# A minibinder for a mycobacterial glycoside hydrolase

Let's begin with a methionine. It sits on a loop of our target, a glycoside hydrolase from Mycobacteriaceae, and two helices of a 63-residue minibinder gather around it. Every structure and every effect on binding you will meet here is computed, not measured.

Here is the target: MAAVAVPAATFLVTGASAGASPAVAAAPVPAPPPCCMEVVAPPPPVASAPPALQVVSPELPAGVAPEKGLQKRTILAARAVSTEFPEILTIGGVRSDSMRWHPDGLAIDVMIDNYRSEEAIALGDRVVAYVLENAARFDINHVLWRQTSYGPGRAPRPMSNRGGDTANHFDHVHIATNGGGYPKGSEAYLR

And here is the starting binder: MKEFKPKNKGEFEKEYAAMKQIAKDFGPKKLSKKNIKQAIEFYAMMEDVSFDEVEAYYKKYMA

A model of the two together, with the target as the first chain:
């Protein structure tokens, strides 16, 4: 009876949950993984795997974005977003525009379906957070979402109203990289 | 922040072509002082250059 009620303590802690504070303040589990990652999900348990000696880093598969005309860092970001957010159905790439970002393959538009809903706003927010957490890996220049400009190492900057939901980036997340040159066809895009 | 230092009017006009197009996106079909100021602001944010420097060159070469 007591053993059953106490076997929650079948671990090291027998019975009494503590005369003294069971843990000095230092007992808390160490801080989460390095700061550049969003602490939304715990890291996988990778304890004693041989240190990458026998493990090949998996390649990112092509995602939903058309890759023709995109530069290498932009392809990396596009594939990573598709892998991380499989619910995203449409990502735009190269297109005409007055500025260089889309025409030169430096930017993608991650389309957010039903973008006025709370769920869609949360999805766009998660995309922004993910991209900024990986900003060094993707070589991010800027991200635009809901009339706000984001960039690595800086505070969000509000944008002027451009007169419409698409122009103000309410229906998509605009992600721009520093490019890194156009692919030659033999690149590996790694997780 | 990048420096915005066109050497002459011709160099500025290349950058200004983008600003003109941005200005048309902000409002009426005609360019206006308000629309061009908004376009300079947008351009400067997107290129990470000083708004004041871009505006100064606009006033020097285009106004």
């Amino acid at each position: 009876m007591a053993a059953v009620a106490v076997p929650a303590a079948t671990f090291l802690v027998t019975g009494a949950s503590a005369g003294a504070s069971p843990a000095v303040a230092a007992a808390p589990v160490p801080a989460p993984p390095p700061c550049c990652m969003e602490v939304v999900a715990p890291p996988p348990p990778v304890a004693s795997a041989p240190p990458a000696l026998q493990v090949v880093s998996p390649e990112l598969p092509a995602g939903v974005a058309p890759e023709k005309g995109l530069q290498k860092r932009t392809i990396l970001a596009a594939r990573a977003v598709s892998t991380e957010f499989p619910e995203i159905l449409t990502i735009g790439g190269v297109r005409s525009d007055s500025m260089r970002w889309h025409p030169d393959g430096l930017a993608i538009d991650v389309m957010i379906d039903n973008y006025r809903s709370e769920e869609a706003i949360a999805l766009g927010d998660r995309v922004v957070a993910y991209v900024l957490e990986n900003a060094a890996r993707f070589d991010i220049n800027h991200v635009l979402w809901r009339q706000t400009s984001y960039g690595p190492g800086r505070a969000p900057r509000p944008m002027s109203n451009r007169g419409g939901d698409t122009a103000n980036h309410f229906d998509h997340v605009h992600i721009a990289t520093n490019g890194g040159g156009y692919p030659k066809g033999s690149e590996a895009y790694l997780r | 922040m990048k420096e915005f230092k066109p050497k002459n009017k011709g160099e500025f006009e290349k950058e200004y072509a983008a600003m003109k197009q941005i200005a048309k996106d902000f409002g009426p079909k005609k360019l206006s002082k308000k629309n061009i100021k908004q376009a300079i602001e947008f351009y400067a944010m997107m290129e990470d250059v000083s708004f004041d420097e871009v505006e100064a060159y606009y006033k020097k070469y285009m106004a």

That methionine is the target's M99, contacted by I22 from the binder's first helix and F42, Y43, M46 and E47 from its second. Nearby lie the target's H142, L144 and S149, on strands, and a loop running from R157 to R162. Throughout, positions up to 63 are the binder's and higher ones are the target's. The starting design is our first running best.

## E41K+M45N

E41K+M45N in the binder sharply weakens predicted binding. E41 hydrogen-bonds to the target's S160, and M45 packs against M159; the variant has no reliable placement. Reversing a charge and making a greasy contact polar could each be costly.

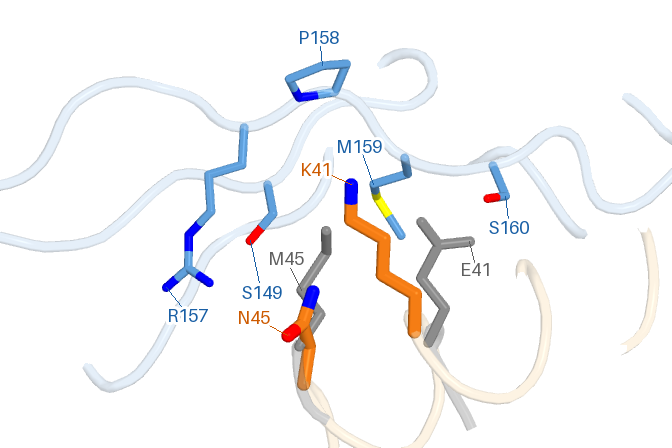
E41K+M45N overlaid on the earlier pose near target R157, M159 and S160, with old side chains gray, new ones orange and target residues blue. Only one of the repeated predictions is pictured each time, with dashes for its possible hydrogen bonds; a bond that most other predictions lack is treated as absent in the text.

## D25E+E41V+F42A

For D25E+E41V+F42A, predicted binding heads steeply downward. D25 forms a salt bridge with the target's R162, while F42 lies against M99, M159 and R162. Alanine removes that ring and valine cannot hydrogen-bond to S160, which may be why no convincing complex emerges.

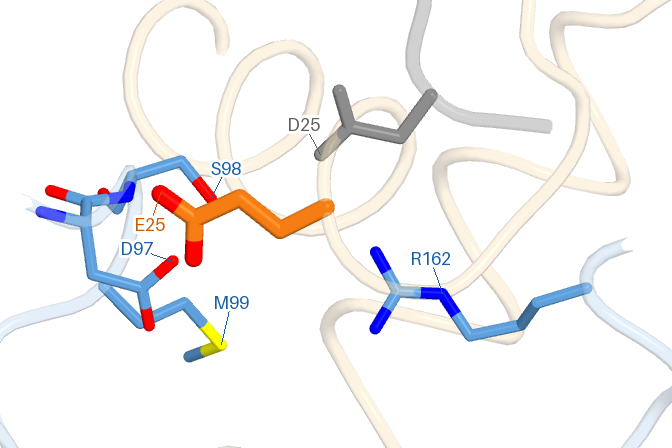
D25E overlaid on the earlier pose near target S98, M99 and R162.

## Q21E+M46I+E47R

Should the binder carry Q21E+M46I+E47R, its affinity is predicted to plunge. Q21 rests on the target's S98, M46 reaches M99, H142 and L144, and E47 pairs with R100. The variant's position is uncertain, plausibly because arginine would face another positive charge and isoleucine lacks methionine's reach.

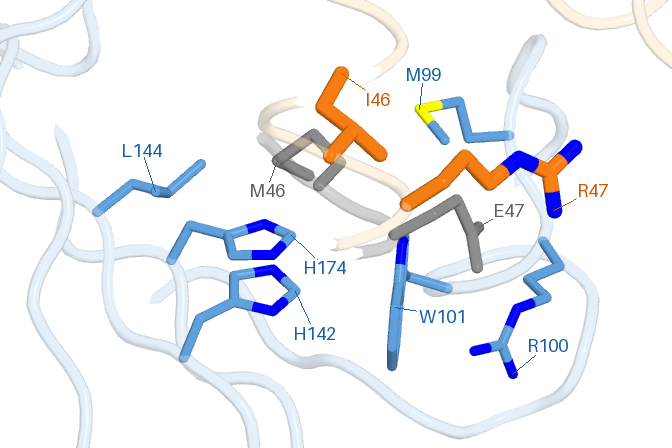
M46I+E47R overlaid on the earlier pose near target M99, R100, H142 and L144.

## F42A+M45D

Note that F42A+M45D is expected to weaken the complex greatly. Both original side chains cover the target's M159. Shrinking one and charging the other probably strips away that nonpolar cover, and the binder finds no dependable pose.

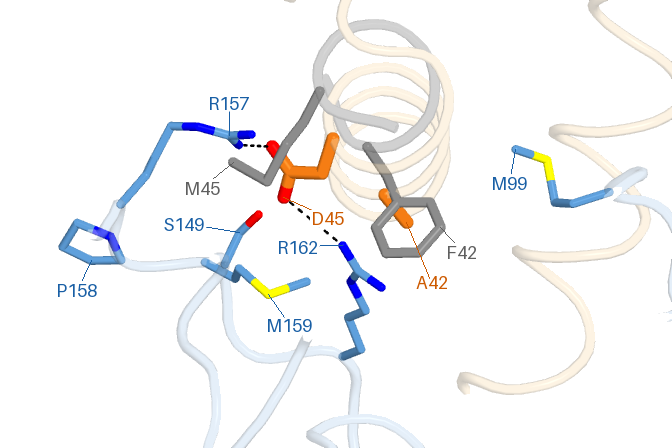
F42A+M45D beside target M99, M159 and R162.

## F26W+E47Y

F26W+E47Y leaves predicted binding far weaker. F26 lies along the target's S160, N161 and R162, where tryptophan would need more room, and tyrosine gives up E47's salt bridge to R100. Without a trustworthy pose, we cannot separate these effects.

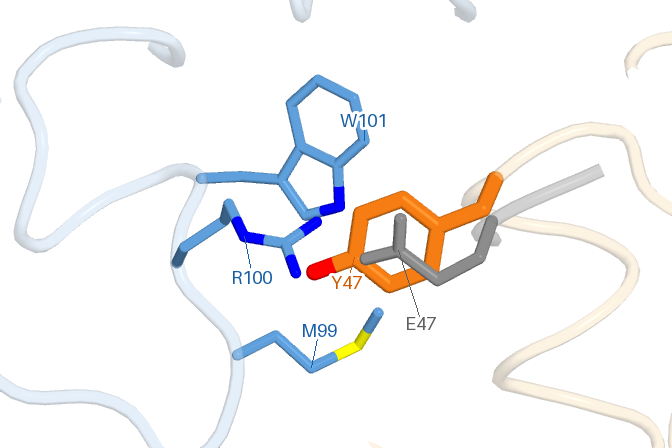
E47Y beside target M99, R100 and W101.

## Q21L+E41Q+Y43W

With Q21L+E41Q+Y43W, the direction of computed binding is sharply down. The original residues touch the target's S98, S160 and M99, respectively. Glutamine can still hydrogen-bond, but a larger ring might crowd M99. That is a guess, since the variant does not dock convincingly.

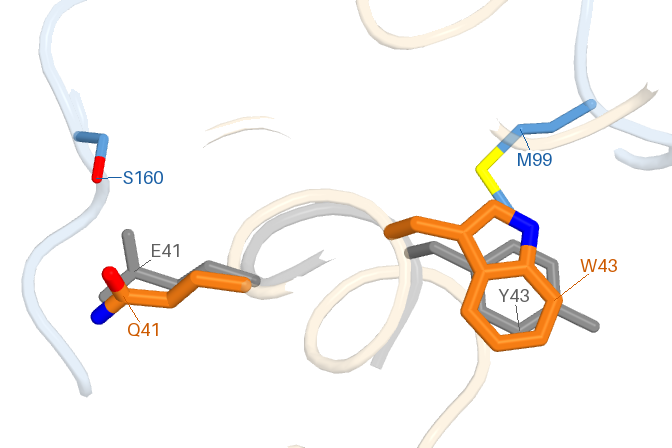
E41Q+Y43W overlaid on the earlier pose near target M99 and S160.

## P28L+M45D+E47M

Give the binder P28L+M45D+E47M, and its predicted affinity falls a long way. P28, in a loop, has no lasting contact with the target. The other substitutions put a charge by M159 and remove the one pairing with R100, either of which could explain the unresolved pose.

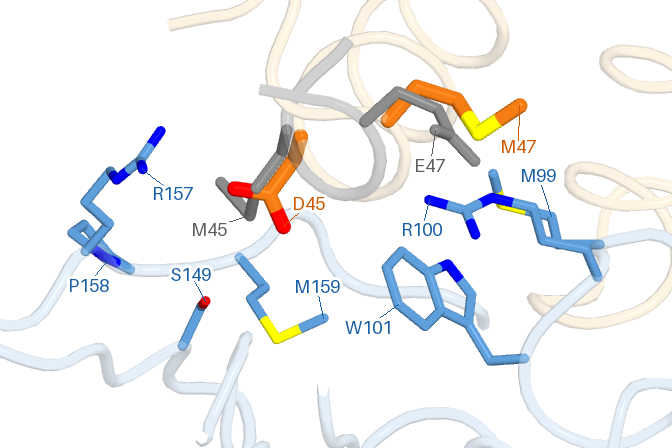
M45D+E47M overlaid on the earlier pose near target M99, R100 and M159.

## A18G+Y43I

We expect A18G+Y43I to destabilize the complex severely. A18 only grazes the target's S98, but glycine tends to loosen a helix, and isoleucine takes Y43's ring away from M99. No clear binding arrangement remains, so the starting design stays our running best.

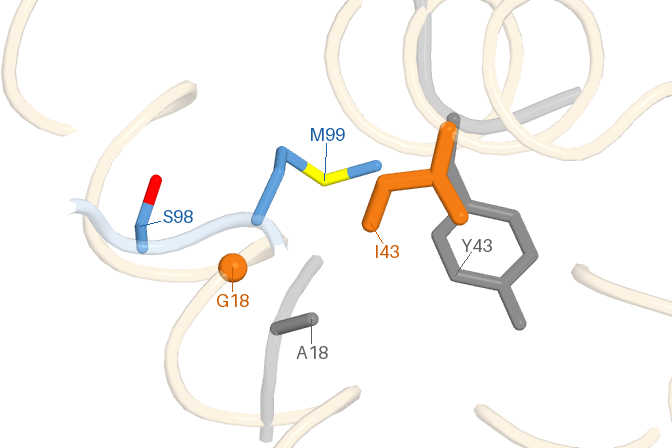
A18G+Y43I beside target S98 and M99.

## A18T+I22L

A18T+I22L strengthens predicted binding. T18 now packs against the target's M99, and L22 touches S98 as well as M99, suggesting a closer fit around this loop. D25 trades its R162 salt bridge for a hydrogen bond to S98, while F26 leaves N161 and F42 leaves M159. We carry both substitutions into the new running best.

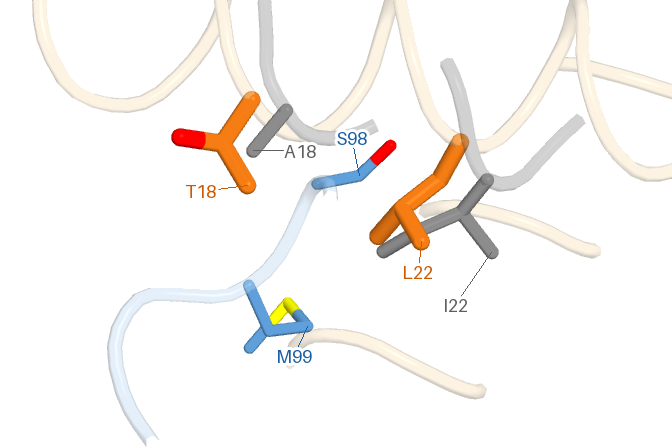
A18T+I22L beside target S98 and M99.

## L22A+E41Q+E47L

For L22A+E41Q+E47L, the forecast for binding is steeply downward, with no settled pose. E41 only brushes the target's S160 at this stage. The likelier costs are shortening L22, which covers S98 and M99, and losing E47's attraction to R100.

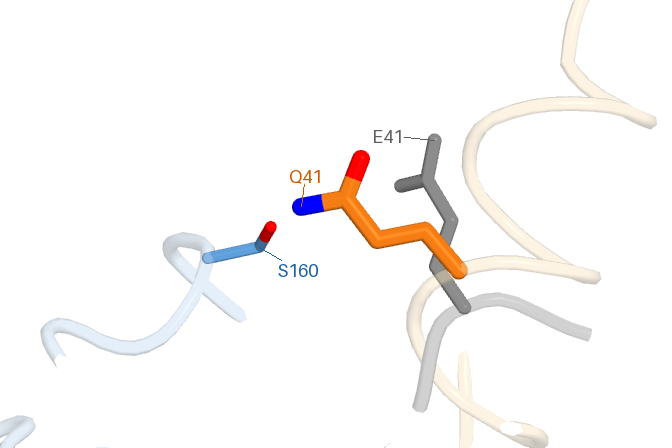
E41Q overlaid on the earlier pose near target S160.

## F26D+E47Y

If the binder takes F26D+E47Y, its computed affinity drops dramatically. F26 rests on the target's R162, where an aspartate might seem welcome. But tyrosine again removes the salt bridge to R100, and the variant cannot be placed with confidence.

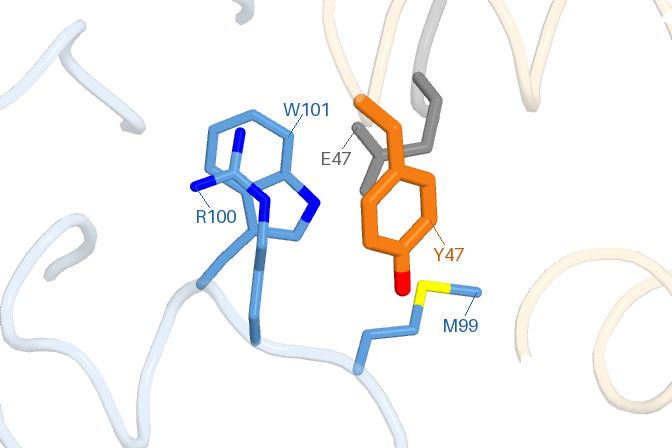
E47Y beside target M99, R100 and W101.

## N8S+F26T

N8S+F26T is expected to strengthen the complex. Loop position 8 has no steady target contact before or after, and T26 packs on the target's R162 as F26 did. The contacts don't explain the gain, though the ring appears dispensable. Both substitutions join the running best.

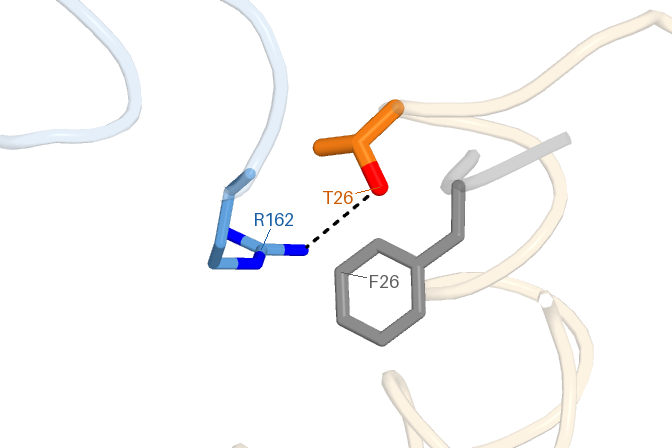
F26T beside target R162.

## M45L+M46Q

M45L+M46Q greatly weakens modelled binding and leaves the pose in doubt. By now M45 touches the target's S149 as well as M159. Leucine keeps that position nonpolar, whereas glutamine brings a polar amide to M46's place among M99, H142 and L144. That may be the greater disturbance.

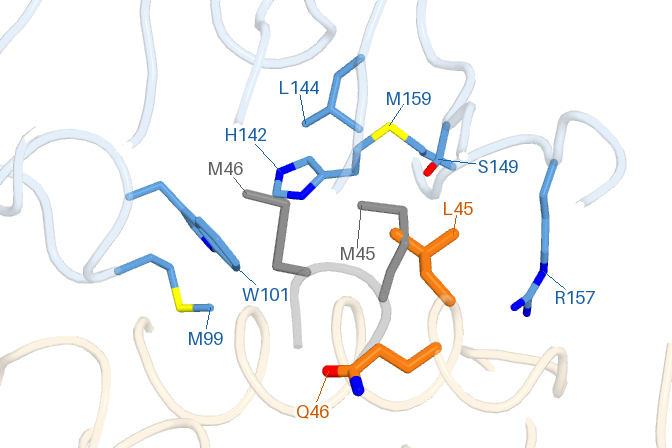
M45L+M46Q beside target M99, H142, L144, S149 and M159.

## M45D+E47M

With M45D+E47M, predicted binding turns sharply down. We have seen this pair alongside P28L; without it, there is still no credible complex. Methionine cannot pair with the target's R100, and aspartate probably makes a poor neighbor for M159.

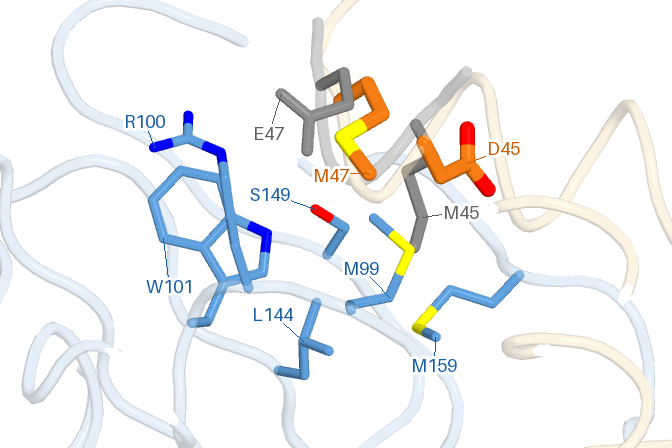
M45D+E47M overlaid on the earlier pose near target M99, R100, S149 and M159.

## D25Y+M45Q

Should we introduce D25Y+M45Q, predicted affinity falls heavily. Tyrosine replaces the short acid that hydrogen-bonds to the target's S98, and glutamine makes the contact with S149 and M159 more polar. Either might account for the lack of a firm pose.

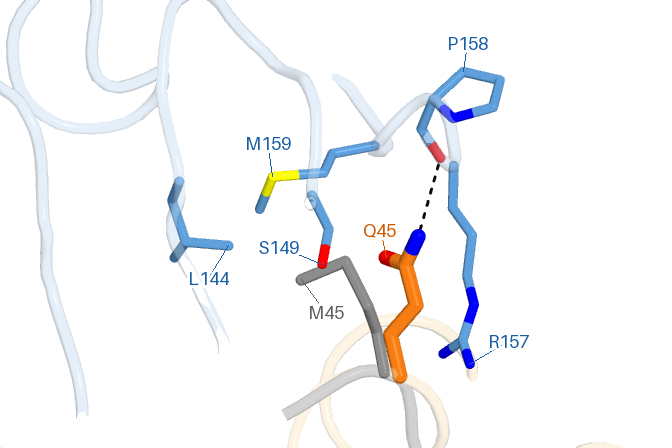
M45Q beside target S149, R157 and M159.

## Q38F+E41A

Notice that Q38F+E41A is expected to leave a much weaker complex, with no assured geometry. Q38 just skims the target's N161, and in the running best E41 again hydrogen-bonds to S160. Both replacements are nonpolar, which may suit this polar edge badly.

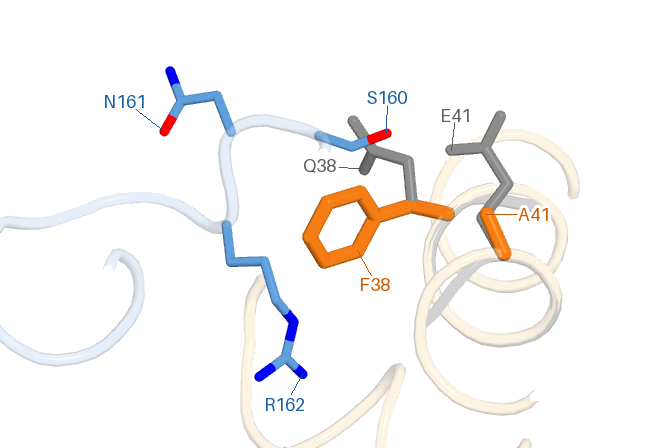
Q38F+E41A overlaid on the earlier pose near target S160, N161 and R162.

## L31P+M45F+M62I

L31P+M45F+M62I improves predicted binding. Positions 31 and 62 make no sustained target contact in either form. F45 keeps the contacts with the target's S149 and M159 and adds R157, plausibly because a broad ring can lie against both methionine and arginine. E41 loses its hydrogen bond to S160, so that bond seems optional. F45 offers the visible explanation, but it is not tested alone, and all three substitutions go forward.

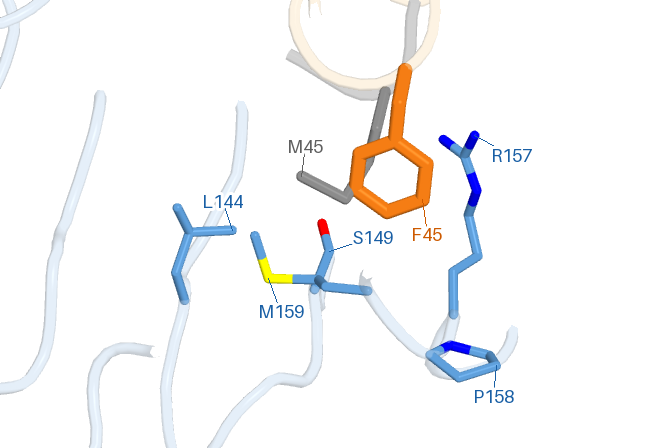
M45F beside target S149, R157 and M159.

## L22Y+D25I+Y43L

For L22Y+D25I+Y43L, computed binding moves far downward. Tyrosine may overfill L22's space against the target's S98 and M99, isoleucine cannot make D25's hydrogen bond, and leucine removes Y43's ring from M99. The variant gives no persuasive pose, and the running best stands.

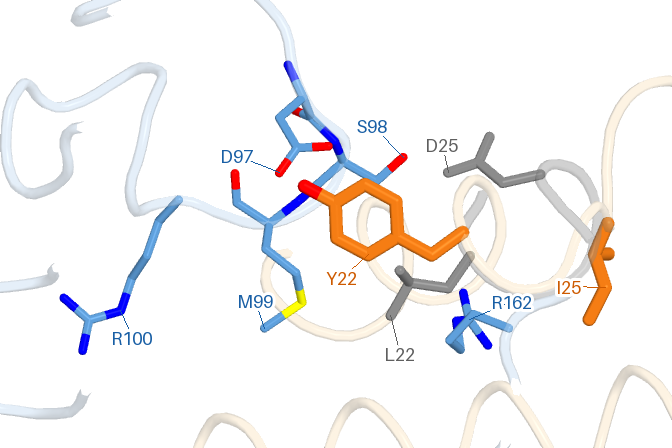
L22Y+D25I overlaid on the earlier pose near target S98, M99 and R162.

## What this target wants

The best design overall carries N8S+A18T+I22L+F26T+L31P+M45F+M62I. Its predicted binding is far better than that of the starting design, and its modelled interface is confident.

Here is its sequence: MKEFKPKSKGEFEKEYATMKQLAKDTGPKKPSKKNIKQAIEFYAFMEDVSFDEVEAYYKKYIA

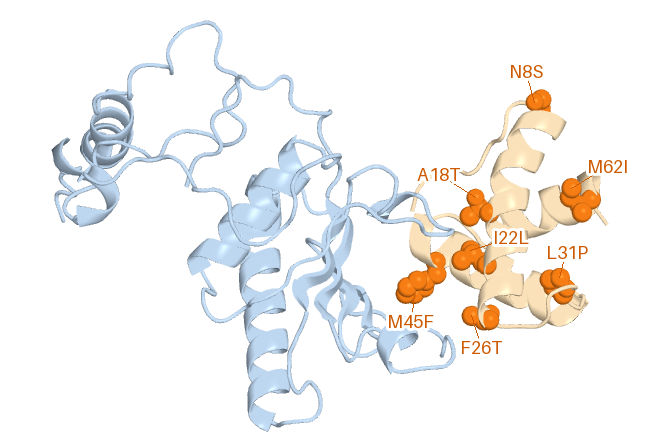
The whole final complex, with the target pale blue, the binder pale orange and side chains that differ from the start as orange spheres.

So what should you take away? The predictions favor close packing around the target's M99: leucine at binder position 22, tyrosine at 43, and a long, flexible methionine at 46 that also reaches H142 and L144. They favor phenylalanine at 45, against S149, R157 and M159, and keeping F42 against R162.

Around that core, they favor polar partners. Binder Q21 rests on S98, and D25 hydrogen-bonds to it. E47 forms a salt bridge with R100, and in the final model D48 forms another with R157. Position 26 can make do with a small threonine.

The predictions argue against removing the acid at 47, putting polar or charged side chains at 45 or 46, shrinking 42, or making 22 much smaller or larger. Every variant replacing E41 or Y43 also fares badly, although E41's hydrogen bond does not explain its apparent value. Since substitutions always arrive in groups, take each of these preferences as an inference about its position.